Computed changes to a minibinder for an Imm33 domain-containing protein

The target was an immunity protein Imm33 domain-containing protein from an unclassified Novosphingobium, a bacterium; the sequence used may be one domain of it. The binder was a 64-residue minibinder. Structures and outcomes alike were computed, and no measurement has confirmed them.

Target sequence: MAECYALYGDSFTIDDPRPVMQAARYTFFTPPSEAFAAVAAGDWIKAIFRSVPADRKFDAERMWVKVEEVLPDGFAGRLDTTPSDMPQLALGAALFVPRDWAIDIDWAEDHEPPDYPPRRHYWERCMVDACVLDGRSQVDYLYREAGDLHGPDDEYRDSGWRIRGTEEGIAEDKHLGLSPSYVALGAVLNQDDRWLHLVDEPEGEHFQWWDEESRFVRLDD
Starting binder sequence: MTLAELVEENGINPAEYGIDEDGNPDKSSLSDLQELRFKLEPHVDPQEFDDLVREELGDDFFDR

In silico complex, binder last:
Amino acid sequence: MAECYALYGDSFTIDDPRPVMQAARYTFFTPPSEAFAAVAAGDWIKAIFRSVPADRKFDAERMWVKVEEVLPDGFAGRLDTTPSDMPQLALGAALFVPRDWAIDIDWAEDHEPPDYPPRRHYWERCMVDACVLDGRSQVDYLYREAGDLHGPDDEYRDSGWRIRGTEEGIAEDKHLGLSPSYVALGAVLNQDDRWLHLVDEPEGEHFQWWDEESRFVRLDD
Amino acid sequence: MTLAELVEENGINPAEYGIDEDGNPDKSSLSDLQELRFKLEPHVDPQEFDDLVREELGDDFFDR
């Protein structure tokens, strides 16, 4: 058991990132398992370190460990990031990170990264009802119009997608005074990805969730 | 206002996303900052965020 440092004592742990990976599937990017399989001594891996007890202003920091030894169940190395608010954990501390708990890789200069498939990113923007974005409602209706909300210097363009919750969710938003948000498509997909197969549909199309068949239906104009 | 100050004003730990007081670009990763951008979008003008990232971490940071 790596008690990856739960073993370092009762003053910090390393998080299992898999709940975050699941909750933020479209916005939290981690290397695939075959990339972690290629990690060698001299590479860096990143993990989420958490203070115990959680009595700091912030309780977690994502920090790099420089790998000294690759083991079947994880990585042994030394902390290579100076903690901002974890005095119990010093630069150079000897650490063990379970393989499944590492969240990123930085390859040593002389280590060619393995070739693995690129992951599609959903950073283009959309408008979405508050009730969808905060998980109170599923996507019930969506349509694509001309994407005109981005400015000339915006890094990511407006996709034109406008994404609506259920009638009940929208009514609740109005009652609470909540407005739609201009966010990345990935943020909406994290909450409800049932519409993902529609993401490339052209401008002018619109779709309604059909409860009886558990699918979106294209609507005619 | 610095990127770290903007992030802290919104109740988020800058160090969780590789942002320190000294603005060291080697500590930040694109995927961390994209996740952070997502969390801030309801509260912060995305252009303001992107401008601070470019200013502190490099004009070409989003190309990495």
């Amino acid at each position: 058991m790596a008690e990856c440092y739960a073993l370092y004592g009762d003053s910090f742990t390393i998080d299992d990132p898999r709940p975050v990976m699941q909750a933020a599937r479209y916005t939290f990017f981690t290397p695939p398992s075959e990339a972690f399989a290629a990690v060698a001594a001299g590479d860096w891996i990143k993990a989420i370190f958490r203070s115990v007890p959680a009595d700091r202003k912030f309780d977690a920091e994502r920090m790099w460990v420089k790998v000294e030894e690759v083991l079947p169940d994880g990585f042994a190395g030394r902390l290579d990031t100076t903690p901002s608010d974890m005095p119990q954990l010093a630069l150079g501390a000897a650490l063990f990170v379970p393989r499944d708990w590492a969240i990123d890789i930085d390859w040593a200069e002389d280590h060619e990264p393995p070739d693995y498939p690129p992951r599609r990113h959903y950073w283009e923007r959309c408008m979405v009802d508050a009730c969808v974005l905060d998980g109170r409602s599923q996507v019930d209706y969506l349509y694509r119009e001309a994407g005109d909300l981005h400015g000339p210097d915006d890094e990511y363009r407006d996709s034109g997608w406008r994404i609506r919750g259920t009638e009940e969710g929208i009514a609740e938003d109005k009652h609470l005074g909540l407005s739609p948000s201009y966010v990345a498509l990935g943020a909406v997909l994290n909450q409800d990805d049932r519409w993902l197969h529609l993401v490339d549909e052209p401008e002018g199309e619109h779709f309604q969730w059909w409860d009886e068949e558990s699918r979106f239906v294209r609507l005619d104009d | 206002m610095t990127l770290a100050e903007l992030v802290e004003e919104n109740g988020i730990n800058p160090a969780e996303y590789g942002i320190d007081e000294d603005g060291n670009p080697d500590k930040s990763s694109l995927s961390d900052l994209q996740e952070l951008r997502f969390k801030l979008e309801p509260h912060v003008d995305p252009q303001e965020f992107d401008d601070l990232v470019r200013e502190e971490l490099g004009d070409d940071f989003f190309d990495r």

The site on the target was mixed in character. Basic residues (Lys46, Arg50, Arg62, Arg125) lay near aromatic ones (Phe28, Phe29, Phe58, Trp123), and an acidic loop ran from Asp153 to Glu155. In the starting model, the binder's first helix and the long loop after it met target residues 57 to 62. Its second helix crossed Thr27, Phe28, Lys46, Arg62 and Trp123, and its third faced the acidic loop. Each trial below altered the best design so far, called the template.

1. p.Glu41Asp was computed to be strongly favorable, and Asp41 entered the template. Residue 41 sat in the loop after the binder's second helix. Glu41 had paired with target Arg125, hydrogen-bonded to the backbone of Ala184 and packed against Arg125 and Val183. Asp41 kept the salt bridge and the hydrogen bond but lost the packing. The shorter acid probably met the same basic partner with less bulk, though the contacts alone do not explain so large a gain.

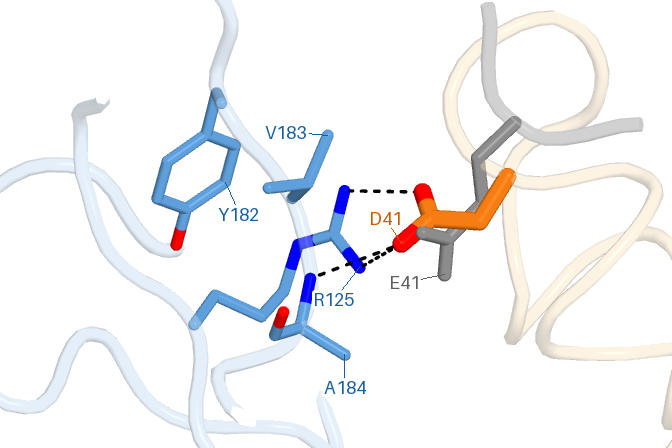
Binder p.Glu41Asp, old side chain gray and new one orange, with target Arg125, Tyr182, Val183 and Ala184 in blue. These views use one predicted model apiece and draw its polar contacts as dashes; some don't hold up in repeat predictions, and the text doesn't count them.

2. p.Leu33Ile/p.Glu35Gln/p.Phe38Gln, all on the second helix, was more likely to bind than the template, by the model, and all three changes were carried forward. Residue 33 had no steady target contact before or after. Glu35 had packed against target Phe28 and paired with Arg62; Gln35 kept the packing and exchanged the salt bridge for a hydrogen bond. Phe38 had lain against Thr27, Phe29, Trp123, Ala184 and Gly186, whereas Gln38 kept only Thr27. The contacts do not account for the gain, and it cannot be assigned to any one of the three.

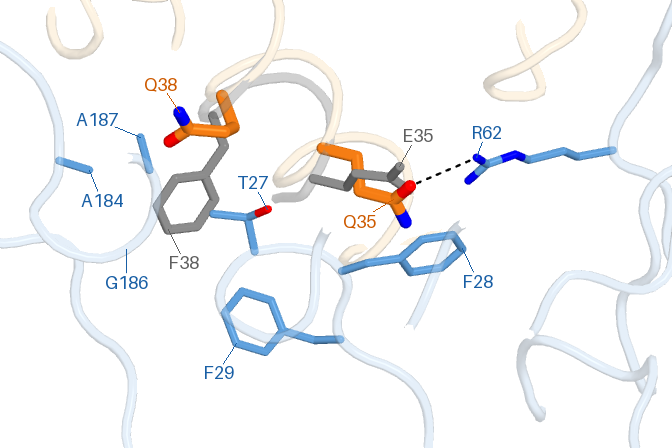
Binder p.Glu35Gln/p.Phe38Gln beside target Thr27, Phe28, Phe29, Arg62, Ala184, Gly186 and Ala187.

3. With p.Glu21Leu, computed binding went up, and Leu21 joined the template. This loop residue already hydrogen-bonded to target Ser84 through its own backbone and packed against it. Both contacts survived, and the leucine side chain also reached Phe58. A greasy side chain beside an aromatic ring is a likely reason for the gain. Elsewhere, Gln34 gained hydrogen bonds to Trp123 and Tyr156, while Pro42 and Pro46 each lost a packing contact.

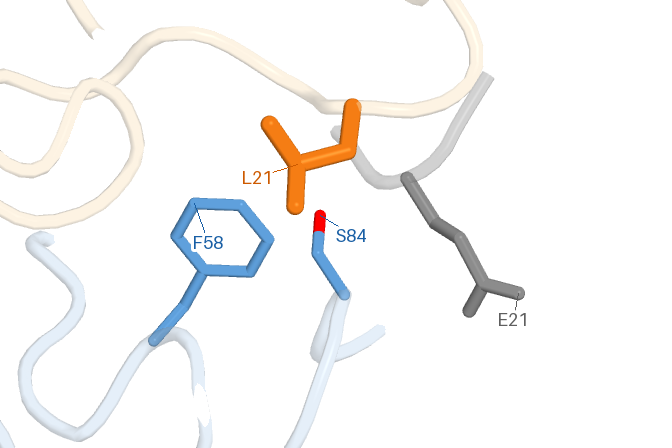
Binder p.Glu21Leu beside target Phe58 and Ser84.

4. p.Ser28Ala left computed binding about level, and the template kept Ser28. The residue sat in the loop before the second helix, where serine made only a marginal contact with target Lys46; alanine did the same. Nearby, Lys27 gained a salt bridge with Glu61, and Asp26 lost a backbone hydrogen bond to Trp64. The serine hydroxyl probably contributed little here.

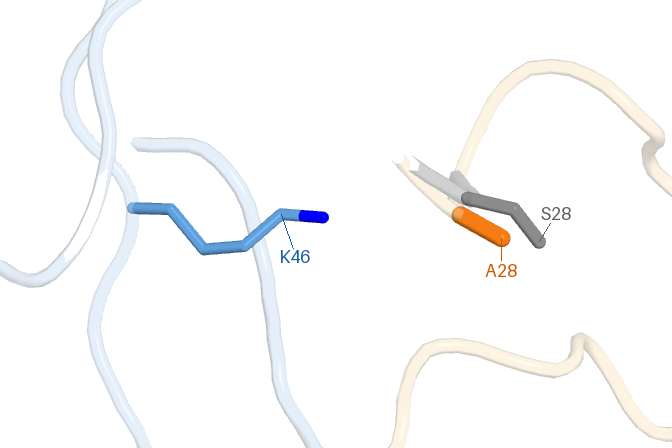
Binder p.Ser28Ala beside target Lys46.

5. p.Asp51Lys made no clear difference to computed binding, so Asp51 stayed. On the third helix, Asp51 lay near target Asp153, a pairing of like charges. Lysine removed that clash but formed no steady contact of its own. Opposite charge near an acidic loop sounds helpful, yet without a settled partner it probably had little to add.

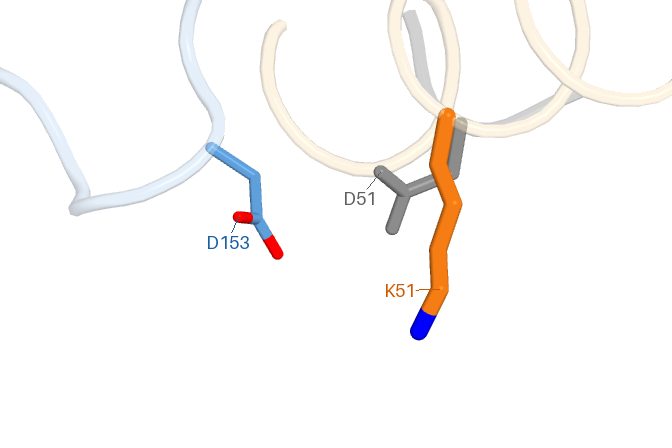
Binder p.Asp51Lys beside target Asp153.

6. p.Asp50Tyr was computed to be strongly unfavorable, and the template was unchanged. Asp50, also on the third helix, lay close to the like-charged Asp154, but its side chain hydrogen-bonded to the backbone of target Glu155 and packed against that residue. The model gave no trustworthy placement for the tyrosine variant, so its new contacts are unknown. The likeliest difficulty was fitting a much larger side chain where a small acid had been.

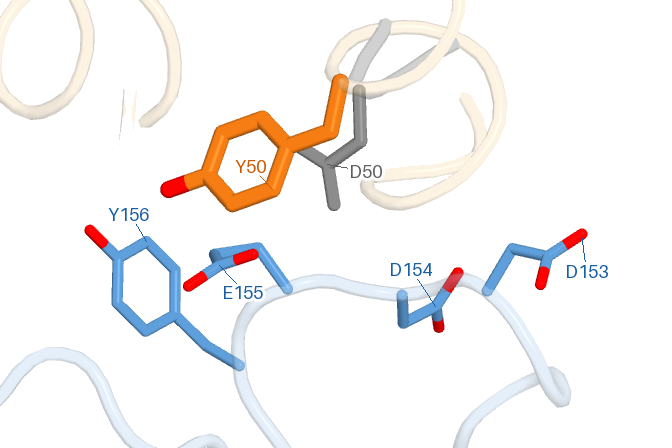
Binder p.Asp50Tyr, laid onto the earlier design's pose, beside target Asp153, Asp154, Glu155 and Tyr156.

7. p.Glu8Asp was computed to bind about as well as the template, which kept Glu8. On the first helix, glutamate paired with target Lys57 and packed against Phe58. Aspartate, one carbon shorter, made both contacts too. Retaining the negative charge opposite lysine probably explains the even result.

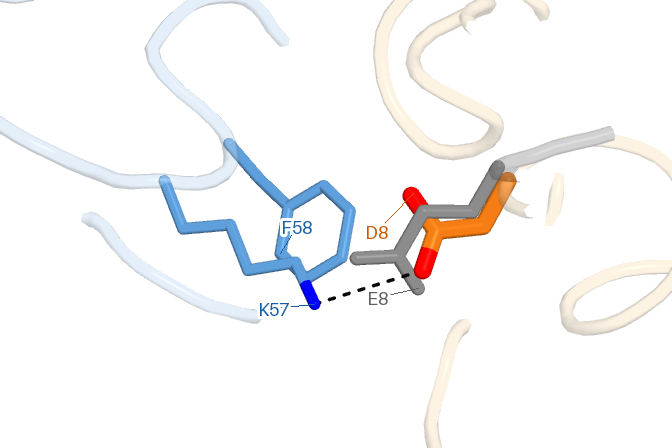
Binder p.Glu8Asp beside target Lys57 and Phe58.

8. p.Gln38Ser produced no meaningful shift in computed binding, and Gln38 remained. On the second helix, glutamine packed against target Thr27 and Trp123; serine held on to Thr27 only. Pro42 picked up packing on Val183, while Glu16 came near the like-charged Asp15 of the target. The glutamine's reach to Trp123 was probably worth little.

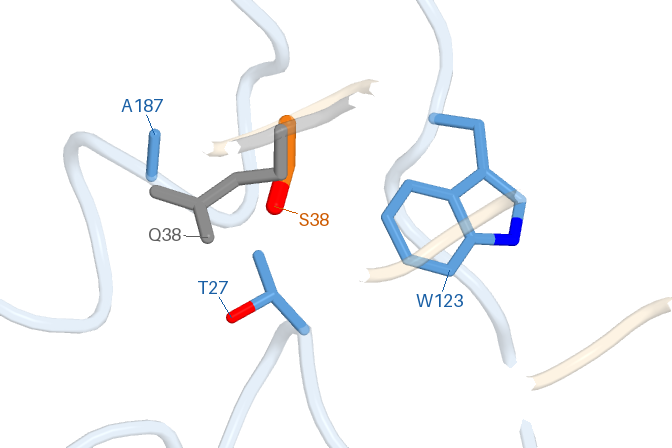
Binder p.Gln38Ser beside target Thr27, Trp123 and Ala187.

9. p.Pro46Ala also came out about even, by the model, and Pro46 was retained. At this third-helix position, proline packed against target Arg125 and Tyr182. Alanine made only faint contact, with Arg125 and Asp154. At the same time Asp41 gained a hydrogen bond to the backbone of Ala184, and Pro42 lost its packing on Ser181. The new hydrogen bond may have offset the lost packing.

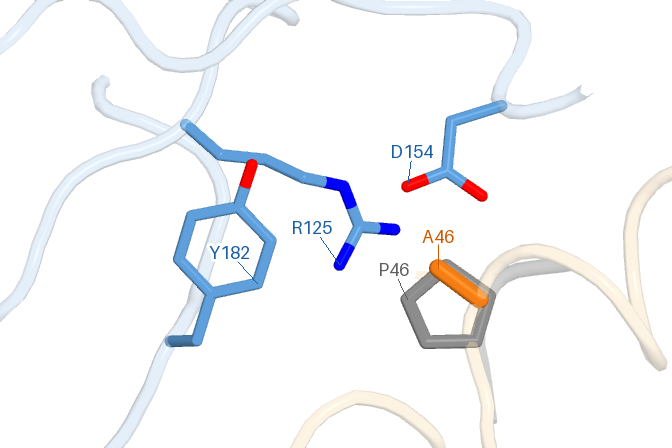
Binder p.Pro46Ala beside target Arg125, Asp154 and Tyr182.

10. p.Ser29Ala was far less likely to bind than the template, by the model, so Ser29 stayed. This loop serine hydrogen-bonded to target Asp104. Alanine's side chain cannot form such a bond, which is the probable reason for the fall. The variant had no dependable modelled position, so its other contacts cannot be described. The same substitution one residue earlier, at 28, had been tolerated.

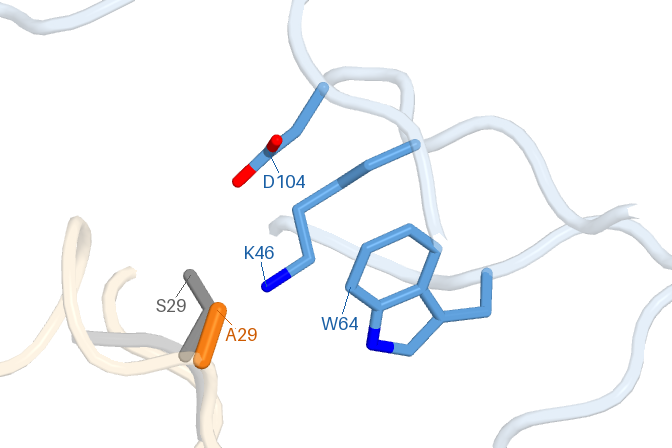
Binder p.Ser29Ala beside target Lys46, Trp64 and Asp104.

11. With p.Gln34Arg/p.Arg37Glu/p.Arg54Thr, computed binding went down sharply, and none of the changes was kept. On the second helix, Arg34 still packed against target Trp123 and hydrogen-bonded to Tyr156, but lost the hydrogen bond to Trp123. Glu37 replaced an arginine near Arg125 and formed a salt bridge with it, giving up packing on Tyr156. On the third helix, Arg54 had paired with Glu155 and hydrogen-bonded to the backbone of Asp153; Thr54 made no steady contact. Losing Arg54's charge beside the acidic loop may have hurt, but the trial did not separate the three changes.

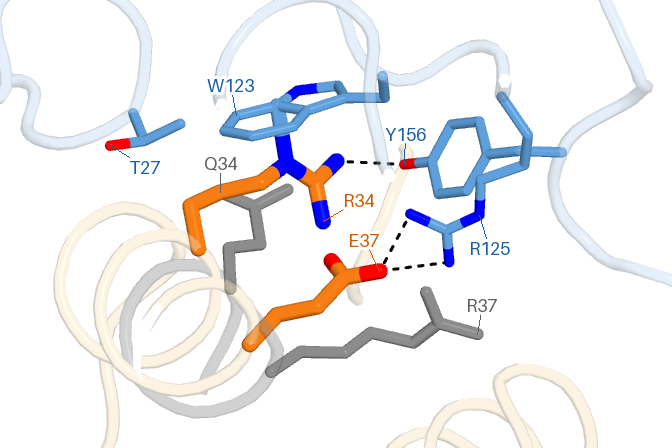
Binder p.Gln34Arg/p.Arg37Glu beside target Thr27, Trp123, Arg125 and Tyr156.

12. p.Ser28Asp was computed to be unfavorable, and Ser28 was kept. Although target Lys46 was nearby, aspartate made no steady contact with it. Lys27 gained a salt bridge with Asp106 and packing on Trp64, but Glu16 lost its salt bridge with Arg50, and Leu21 and Asp26 lost backbone hydrogen bonds to Ser84 and Trp64. The larger side chain may have disturbed this loop, since the smaller alanine had been tolerated.

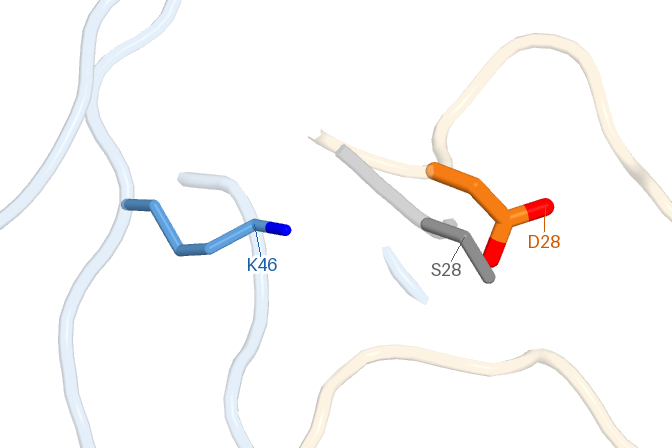
Binder p.Ser28Asp beside target Lys46.

13. p.Ser28Asn was less likely to bind than the template, by the model, and was not adopted. Asparagine, like aspartate, made no steady target contact, and the same three contacts of Glu16, Leu21 and Asp26 disappeared. Because asparagine is neutral, charge alone cannot explain both results; size is the more plausible common factor.

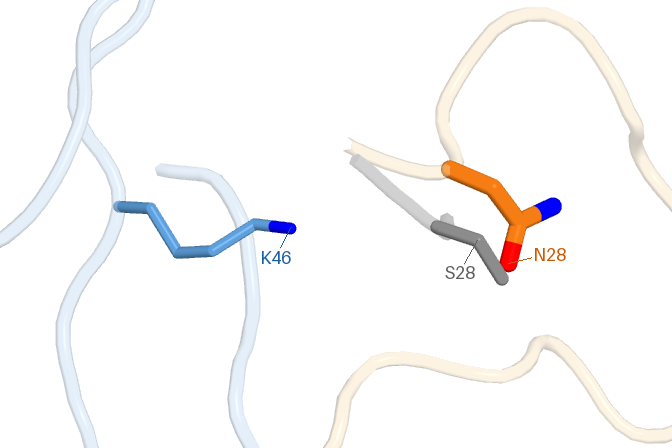
Binder p.Ser28Asn beside target Lys46.

14. p.Tyr17Ile was computed to be strongly unfavorable, so Tyr17 remained. In the loop after the first helix, tyrosine packed against target Arg62; isoleucine scarcely met it. Glu8 lost its packing on Phe58, Asn13 its hydrogen bond to the backbone of Ala60, and Glu16 its salt bridge with Arg50. An aromatic ring probably suits the arginine side chain better than a smaller aliphatic one.

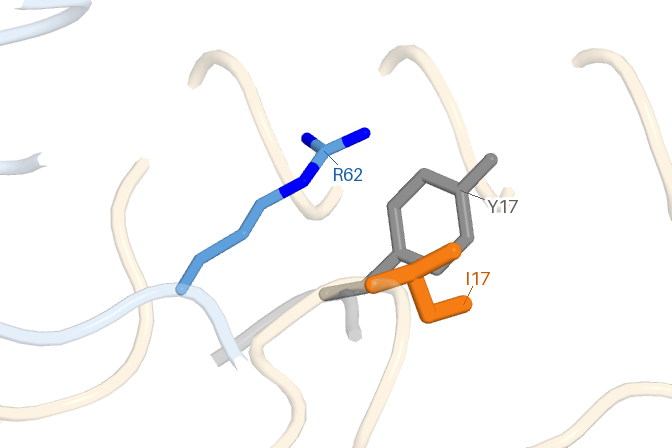
Binder p.Tyr17Ile beside target Arg62.

15. p.Lys27His/p.Ser29Phe/p.Pro42Asp took computed binding down by a large margin, and the template stood. Lys27 had packed against target Thr81, with side-chain hydrogen bonds to Ser84 and the backbone of Thr82, and backbone ones to Lys46 and Trp64. Ser29 had bonded to Asp104, and Pro42 had packed against Ser181. No reliable pose emerged for the variant. Phenylalanine, like alanine at 29, cannot replace serine's side-chain hydrogen bond, but the blame cannot be divided among the three changes.

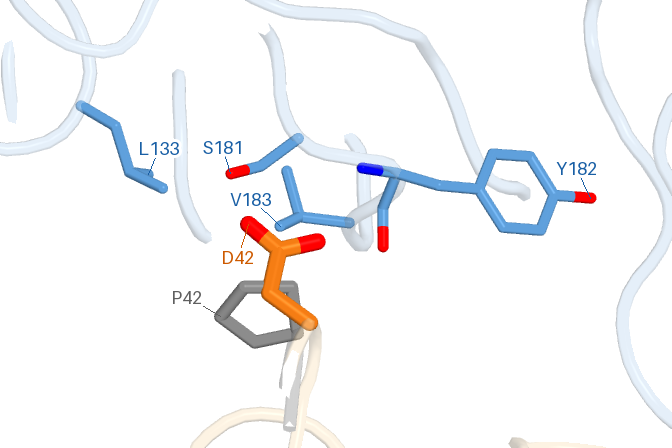
Binder p.Pro42Asp, laid onto the earlier design's pose, beside target Leu133, Ser181, Tyr182 and Val183.

16. p.Phe62Tyr left computed binding essentially where it was, and Phe62 stayed. Near the binder's C-terminus, both residues packed against target Glu155. Gln34 lost its hydrogen bond to Trp123, and Gln38 its packing there. Either aromatic ring probably serves at this position.

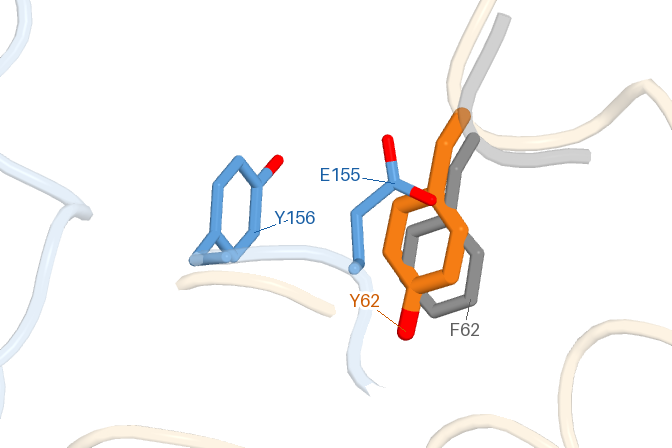
Binder p.Phe62Tyr beside target Glu155 and Tyr156.

The best design overall was the template set in trial 3, carrying p.Glu21Leu/p.Leu33Ile/p.Glu35Gln/p.Phe38Gln/p.Glu41Asp. It was computed to be far more likely to bind than the starting design.

Final binder sequence: MTLAELVEENGINPAEYGIDLDGNPDKSSLSDIQQLRQKLDPHVDPQEFDDLVREELGDDFFDR

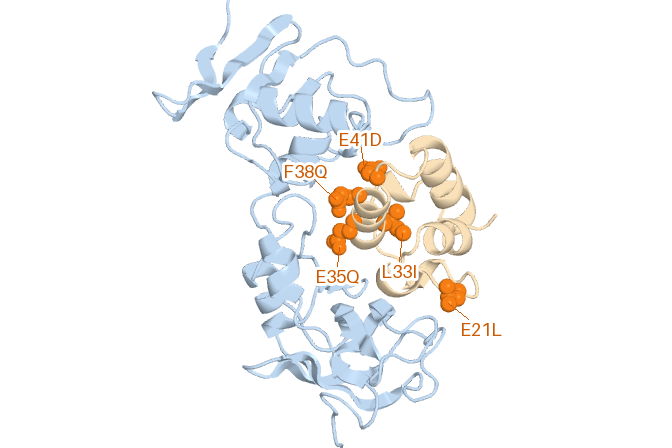
The whole final complex, with the target in pale blue, the binder in pale orange and the side chains that differ from the start as orange spheres.

What this target wants from a binder

The predictions favor acids opposite the target's basic residues: a short one at binder position 41 for Arg125, and either acid at position 8 for Lys57. Around Phe58 and Ser84, they favor a hydrophobic side chain at position 21, and at position 17 an aromatic one against Arg62. Position 29 is best left as serine, which hydrogen-bonds to Asp104; alanine there was predicted to be very costly. Position 28 should stay small, as serine or alanine, because both aspartate and asparagine lowered computed binding.

Facing the acidic loop, the predictions favor keeping Asp50 and avoiding tyrosine there, even though Asp50 lies near a like charge. Arg54 has a fitting charge for Glu155, but its loss was tested only alongside changes at 34 and 37, so its own worth is unproven. The same caution covers Lys27 and Pro42, altered only together with Ser29, and Gln35, which arrived with two other changes.

Some positions look forgiving: 38 accepted glutamine or serine, 46 proline or alanine, 51 aspartate or lysine, and 62 phenylalanine or tyrosine, all with little predicted effect. The broader lesson is that an added charge or a removed like-charge contact did not reliably raise computed binding; holding the existing contacts in place appeared to matter more.